The target is hydantoin racemase from Synergistales.

Target sequence: MTKQRIGLIRVLTTADEKLLNLHGELVMQYFPCFDVVSRCIPDQPEGIHDAETERIAVPKVLALAQEMEREGMDAVIVSCAGDPAVEEASRSLRIPVIGAGRAAASAALVTGLPVGVLGITKVVPEAMSRILGKNLAADAVPEGVESTLDLMKPEGIQALVAAGRFLAGRGARMLVLACTGMSTIGAAGILREKTGIPVIDPVRAQAAAAWTVLG

Starting minibinder sequence: MSESERFFEEIAEYFRELLAALPEADDEDAEDLVDDLKYILFEMRKLPDGDPDEVEELERRLEEGKRAVAAR

The predicted pose of the binder on its target:
């Protein structure tokens, strides 16, 4: 059988092939039945870090998703926990469109457990908050972490773990990571070990959602 | 009292529970407890209805506990 083709959208502009493919490589590692083609949006090297940069990115994500459909992709993944343009693309495309935030929150909701959302910004992505509803027990951000670069430092990891333990101590029985940058440093594994509760990685969740939808 | 004041008091009580465990923790657990206690102070400082004098007092007690652990 020919592998299913996944178009994966990175929400920053980069010429670094390794950075571009980080999430797609994880998706193929989890599900070797996929052939993931990763592309990035144009003219946005800073990516998305606030409402204005998200607003600017939306039409770019939508256009790229439409292009990937025309190229014959079986599904599109928007690899950002904010789910930029996911609803718009879902209405426009005939193939499935999967957002990392919606996938992670939906996977957590299946369990019925109280959820702690661990992100980088104080605002829980809107779709995640809506999906989790009453199951959203708390949210937190690691102290002193302003970007995914800070997570590469020992102090960033320590802050992330402390935030995770805080959520667990406040009654969360499951953590959901609200930043796909946490996936590249293996944060879910670290947090599982340090908190003793299940942790949902958003890149893994979107891969599993694609696998479920296309299977 | 308001929901924010109630939340502040709840996490302040959680802080005191963890702080009470610090003297008995082994070195690895003590390091983790200190990190957790610092994080709770971070959360308390973000609350607009919080009591800054209480935060300052709890931070002082944390520094005392850290010194006691270092001295053993």
């Amino acid at each position: 059988m020919t592998k299913q083709r996944i178009g994966l959208i990175r929400v920053l502009t980069t010429a670094d092939e390794k950075l571009l493919n980080l999430h797609g490589e994880l998706v193929m590692q989890y599900f070797p039945c996929f052939d993931v083609v990763s592309r990035c949006i144009p003219d946005q090297p800073e990516g998305i870090h606030d409402a204005e940069t998200e607003r600017i990115a939306v039409p770019k994500v939508l256009a790229l998703a439409q292009e990937m459909e025309r190229e014959g992709m079986d599904a599109v993944i928007v690899s950002c926990a904010g789910d930029p343009a996911v609803e718009e693309a879902s209405r426009s495309l005939r193939i499935p469109v999967i957002g990392a935030g919606r996938a992670a929150a939906s996977a957590a909701l299946v369990t019925g457990l109280p959820v702690g959302v661990l992100g980088i910004t104080k605002v829980v992505p809107e779709a995640m908050s809506r999906i989790l509803g009453k199951n959203l027990a708390a949210d937190a951000v690691p102290e002193g972490v302003e970007s995914t670069l800070d997570l590469m430092k020992p102090e960033g990891i320590q802050a992330l773990v402390a935030a995770g333990r805080f959520l667990a101590g406040r009654g969360a029985r499951m953590l959901v990571l609200a930043c796909t940058g946490m996936s590249t440093i293996g944060a879910a594994g670290i947090l599982r070990e340090k908190t003793g509760i299940p942790v949902i990685d958003p890149v893994r969740a979107q891969a599993a959602a694609a696998w479920t939808v296309l299977g | 009292m308001s929901e924010s004041e109630r939340f502040f008091e709840e996490i302040a009580e959680y802080f005191r529970e963890l702080l009470a465990a610090l003297p008995e923790a082994d070195d690895e657990d003590a390091e983790d407890l200190v990190d957790d206690l610092k994080y709770i102070l971070f959360e308390m400082r973000k609350l607009p209805d919080g009591d800054p004098d209480e935060v300052e007092e709890l931070e002082r007690r944390l520094e005392e506990g850290k010194r006691a652990v270092a001295a053993r």

All structures and outcomes here are computed, so each change in binding is a prediction rather than a measurement.

## Candidate 1

How does predicted affinity change with Y to W at binder position 39?

Prediction: It falls sharply. Y39, on the binder's second helix, hydrogen-bonds to the backbone of target V141 and rests against target A162, A163 and F166. With tryptophan, the binder cannot be reliably placed on the target. The missing hydroxyl and larger ring are plausible causes. The starting sequence remains the working design.

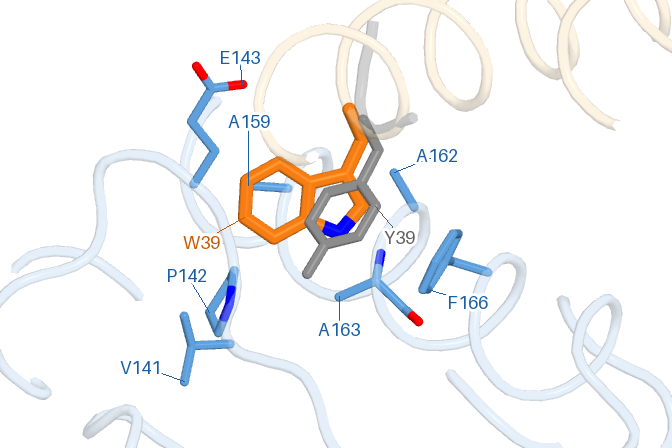
Y (gray) to W (orange) at position 39, overlaid on the earlier pose, with target residues including V141, A162, A163 and F166 in blue. In every panel, a dashed line is a polar contact in that particular model; the discussion ignores those that don't recur across predictions.

## Candidate 2

Is modelled binding worse or better with F to R at binder position 42?

Prediction: Much worse. F42, also on the second helix, lies against target V141 and E143. Arginine might pair with that glutamate, but no trustworthy complex emerges. A charged side chain may be a poor neighbour for the nonpolar valine.

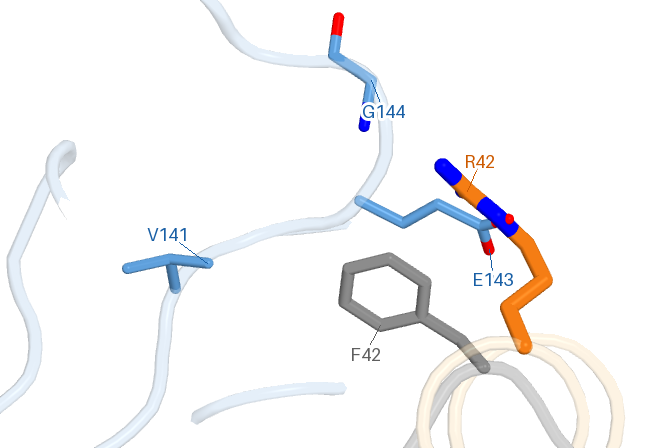
F to R at position 42, overlaid on the earlier pose beside target V141, E143 and G144.

## Candidate 3

Is a design with E to D at position 43 expected to keep, gain or lose binding?

Prediction: Likely to lose a great deal. The binder's E43 leans on the ring of target F166. Aspartate keeps the charge but is one carbon shorter, and the binder's placement becomes uncertain, suggesting that length matters here.

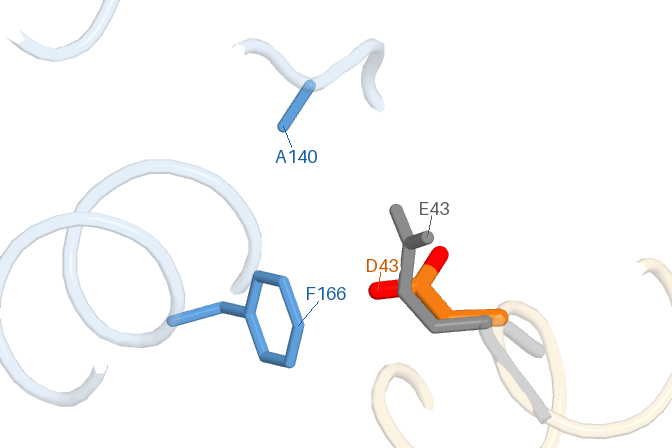
E to D at position 43, overlaid on the earlier pose near target A140 and F166.

## Candidate 4

What happens to predicted affinity with Y to W at binder position 14?

Prediction: It rises sharply. Y14, on the binder's first helix, touches target G169, while tryptophan reaches both G169 and F166. Glycine has no side chain, which probably lets the broad double ring lie close to the target helix and cover more nonpolar surface. The swap joins the working design.

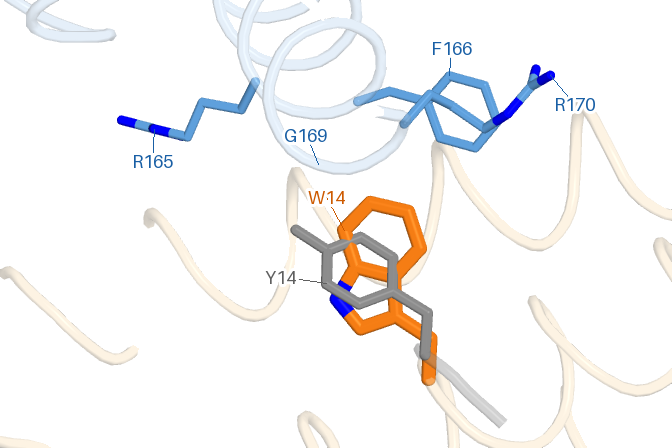
Y to W at position 14, with target R165, F166, G169 and R170.

## Candidate 5

Does D to E at binder position 36 make computed binding worse or better?

Prediction: Far worse. D36, on the binder's second helix, sits against target R165 and forms a salt bridge with it. Glutamate offers the same charge, yet yields no dependable bound structure. Its extra carbon may carry the acid group past the best position for pairing.

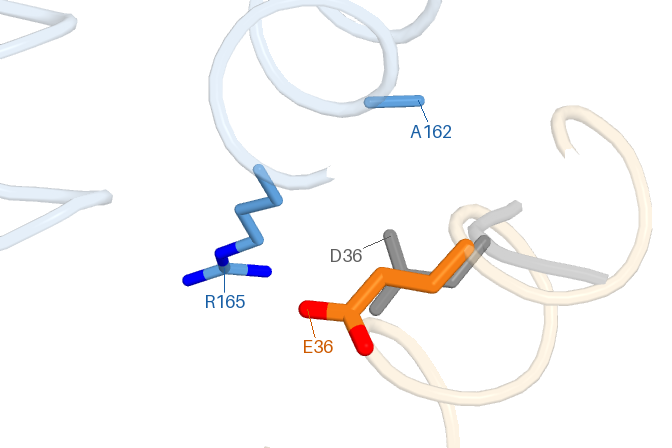
D to E at position 36, with target A162 and R165.

## Candidate 6

Should we expect the binder to keep, gain or lose binding with F to M at position 42?

Prediction: Likely to lose heavily. The ring that meets target V141 and E143 gives way to a flexible chain, and the binding arrangement is left unresolved. Methionine is nonpolar too, so hydrophobicity alone seems insufficient.

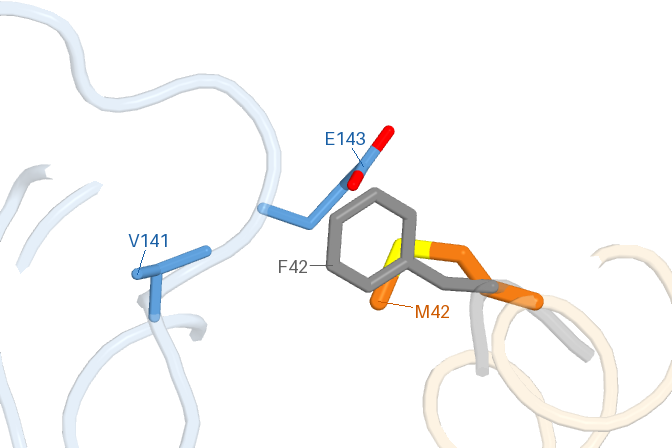
F to M at position 42, with target V141 and E143.

## Candidate 7

How does predicted affinity respond to F to Q at binder position 42?

Prediction: It drops steeply. The modelled complex is too uncertain to assign new contacts. Glutamine is polar and flexible, and presumably cannot replace the flat face that phenylalanine offers target V141 and E143.

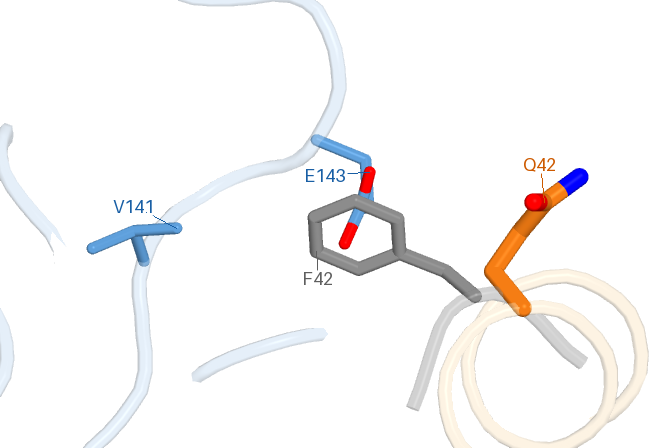
F to Q at position 42, with target V141 and E143.

## Candidate 8

Is predicted binding worse or better with F to E at binder position 7?

Prediction: Better. On the first helix, F7 simply rests against target R170, whereas glutamate forms a salt bridge with it. Two contacts seen in the starting design also return: the binder's E10 pairs with that arginine, and its I11 touches it. Complementary charge appears to suit this spot better than a ring. The working design now carries E7 and W14.

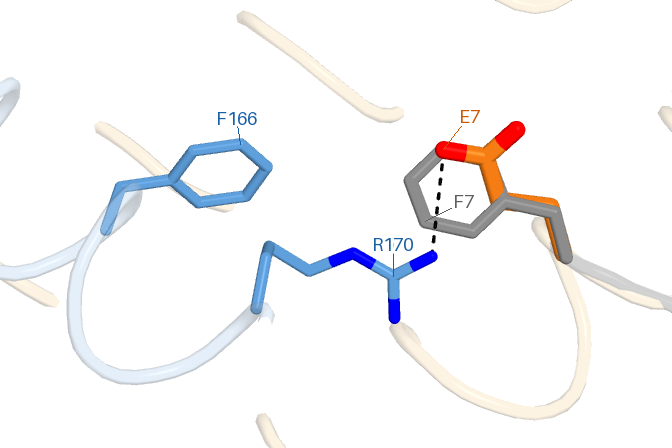
F to E at position 7, with target F166 and R170.

## Candidate 9

With E7 and W14 present, is the binder expected to keep, gain or lose binding with E to D at position 43?

Prediction: Likely to lose much of it. Aspartate touches target F166, as glutamate does, but the binder's I11 loses contact with that ring. The shorter side chain may alter how the two helices settle around it.

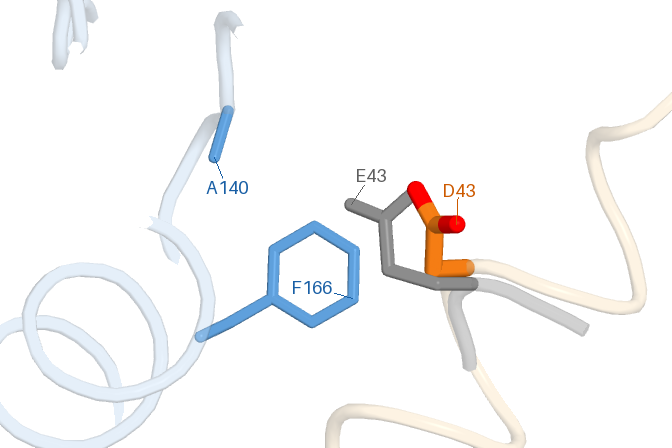
E to D at position 43, with target A140 and F166.

## Candidate 10

What change in predicted affinity follows W to E at binder position 14?

Prediction: A large fall. In the working design, W14 spans target F166, G169 and R170. With glutamate, no reliable placement is found. Even with an arginine nearby, a negative charge apparently cannot make up for the lost ring surface.

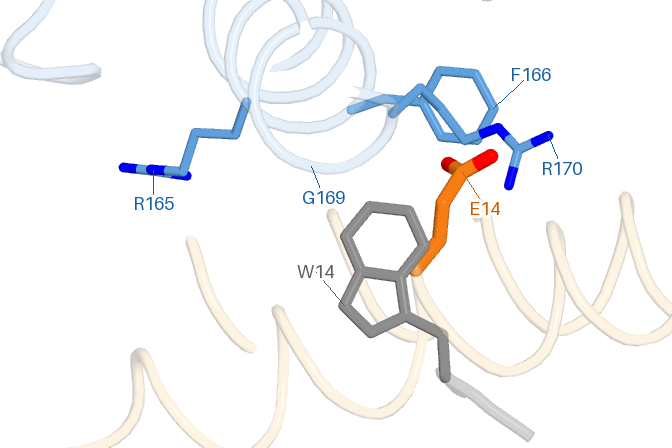
W to E at position 14, overlaid on the earlier pose beside target R165, F166, G169 and R170.

## Candidate 11

Is modelled binding worse or better with D to W at binder position 36?

Prediction: Much worse. The swap removes the charge that pairs with target R165, and it is no longer clear where the binder sits. Losing the salt bridge is a likely cause, and the bulky ring may also crowd the target helix.

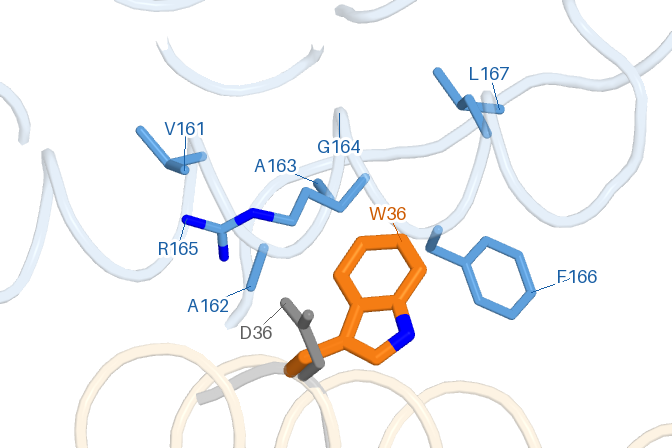
D to W at position 36, overlaid on the earlier pose along target V161 through L167.

## Candidate 12

Would a design with I to L at position 40 be expected to keep, gain or lose binding?

Prediction: Likely to gain. On the binder's second helix, I40 only grazes target F166, while leucine sits properly against it. The two are the same size, but leucine branches farther from the backbone, which may bring its tip to the ring. Elsewhere, binder D32 gains a backbone hydrogen bond with target R165, and binder I11 loses touch with target R170. L40 joins E7 and W14 in the working design.

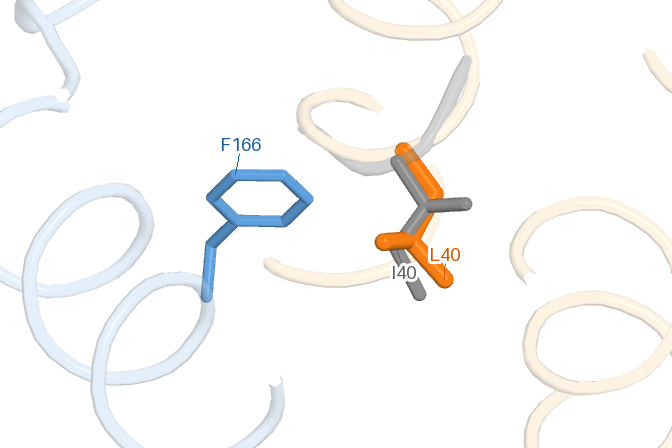
I to L at position 40, with target F166.

## Candidate 13

With L40 in the binder, how does F to M at position 42 change predicted affinity?

Prediction: It falls a long way. Methionine retains phenylalanine's contact with target E143 but misses V141, and the binder's I11 comes away from target F166. The ring may therefore help to seat the binder beyond its immediate neighbours.

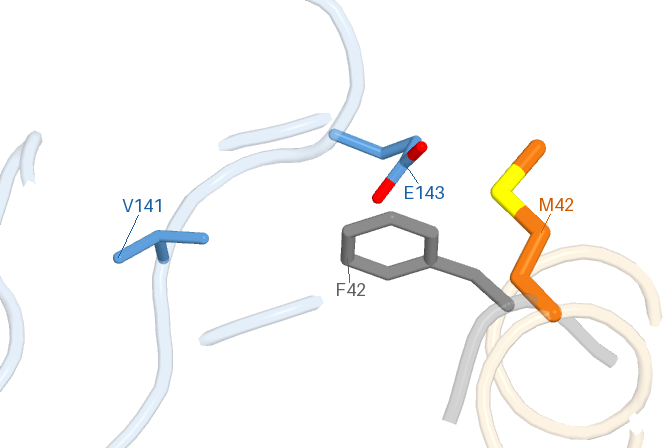
F to M at position 42, beside target V141 and E143.

## Candidate 14

Is computed binding worse or better with F to R at position 42 of this working design?

Prediction: Far worse. Arginine lies against target E143 and adds a salt bridge to it, but gives up target V141. Methionine loses the same contact, so covering the valine seems to count for more than pairing with the glutamate.

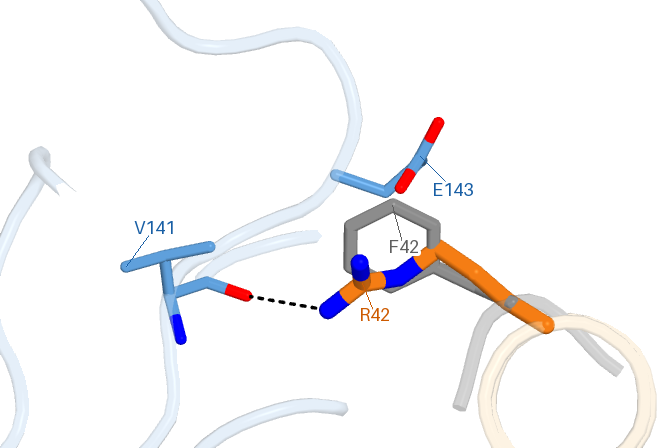
F to R at position 42, beside target V141 and E143.

## Candidate 15

Is the binder carrying L40 expected to keep, gain or lose binding with E to D at position 43?

Prediction: Likely to lose by a wide margin. Both glutamate and aspartate touch target F166, so the contacts do not account for the difference.

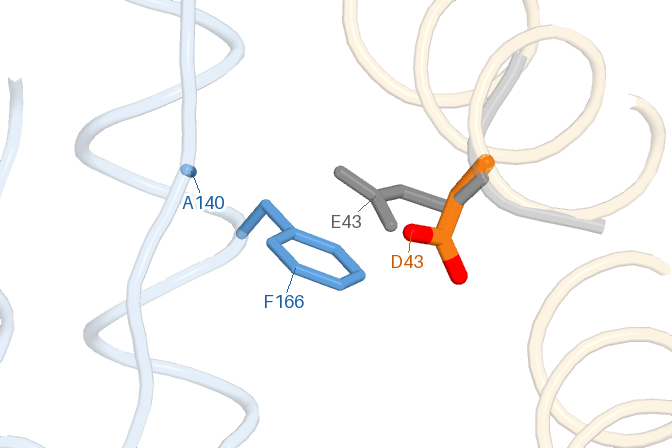
E to D at position 43, beside target A140 and F166.

## Candidate 16

What does D to V at binder position 36 do to predicted affinity?

Prediction: It falls sharply. Valine still touches target R165 but cannot form aspartate's salt bridge, and binder D32 loses its backbone hydrogen bond with that arginine. Together with the glutamate and tryptophan swaps, this suggests a need for both negative charge and a short side chain.

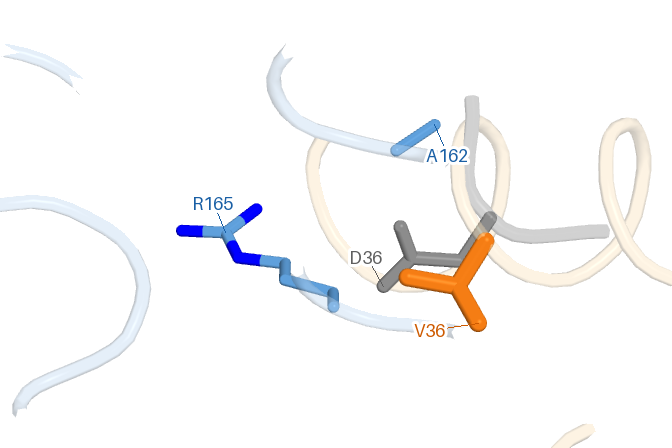
D to V at position 36, with target A162 and R165.

## Which design ranks highest?

Candidate 12 ranks highest, with predicted binding far better than that of the starting design. It combines F to E at position 7, Y to W at position 14 and I to L at position 40, and its interface is modelled with confidence.

Final sequence: MSESEREFEEIAEWFRELLAALPEADDEDAEDLVDDLKYLLFEMRKLPDGDPDEVEELERRLEEGKRAVAAR

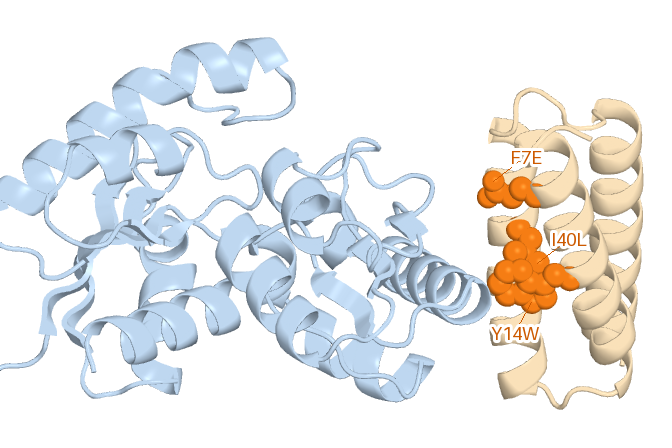
The whole final complex, with the target in pale blue, the binder in pale orange and the side chains that differ from the start as orange spheres.

## What does this target want from a binder?

The predictions favor a binder that surrounds target F166, here using I11, W14, Y39, L40 and E43. Within that binder group, they prefer a broad tryptophan ring at position 14, leucine over isoleucine at 40 and the full length of glutamate at 43. At the target loop holding V141 and E143, they favor two aromatic binder residues: Y39, which hydrogen-bonds to the loop's backbone, and F42, which covers both of those residues.

The target's two arginines at this site are best met by acids. Binder E7 and E10 pair with target R170, while the short binder D36 pairs with target R165, supported by binder D32.

The swaps to avoid are W at binder position 39, M, Q or R at 42, D at 43, E at 14, and E, V or W at 36. Keeping the charge is no safeguard, since one carbon more at position 36 or one fewer at 43 brings a large loss of predicted binding.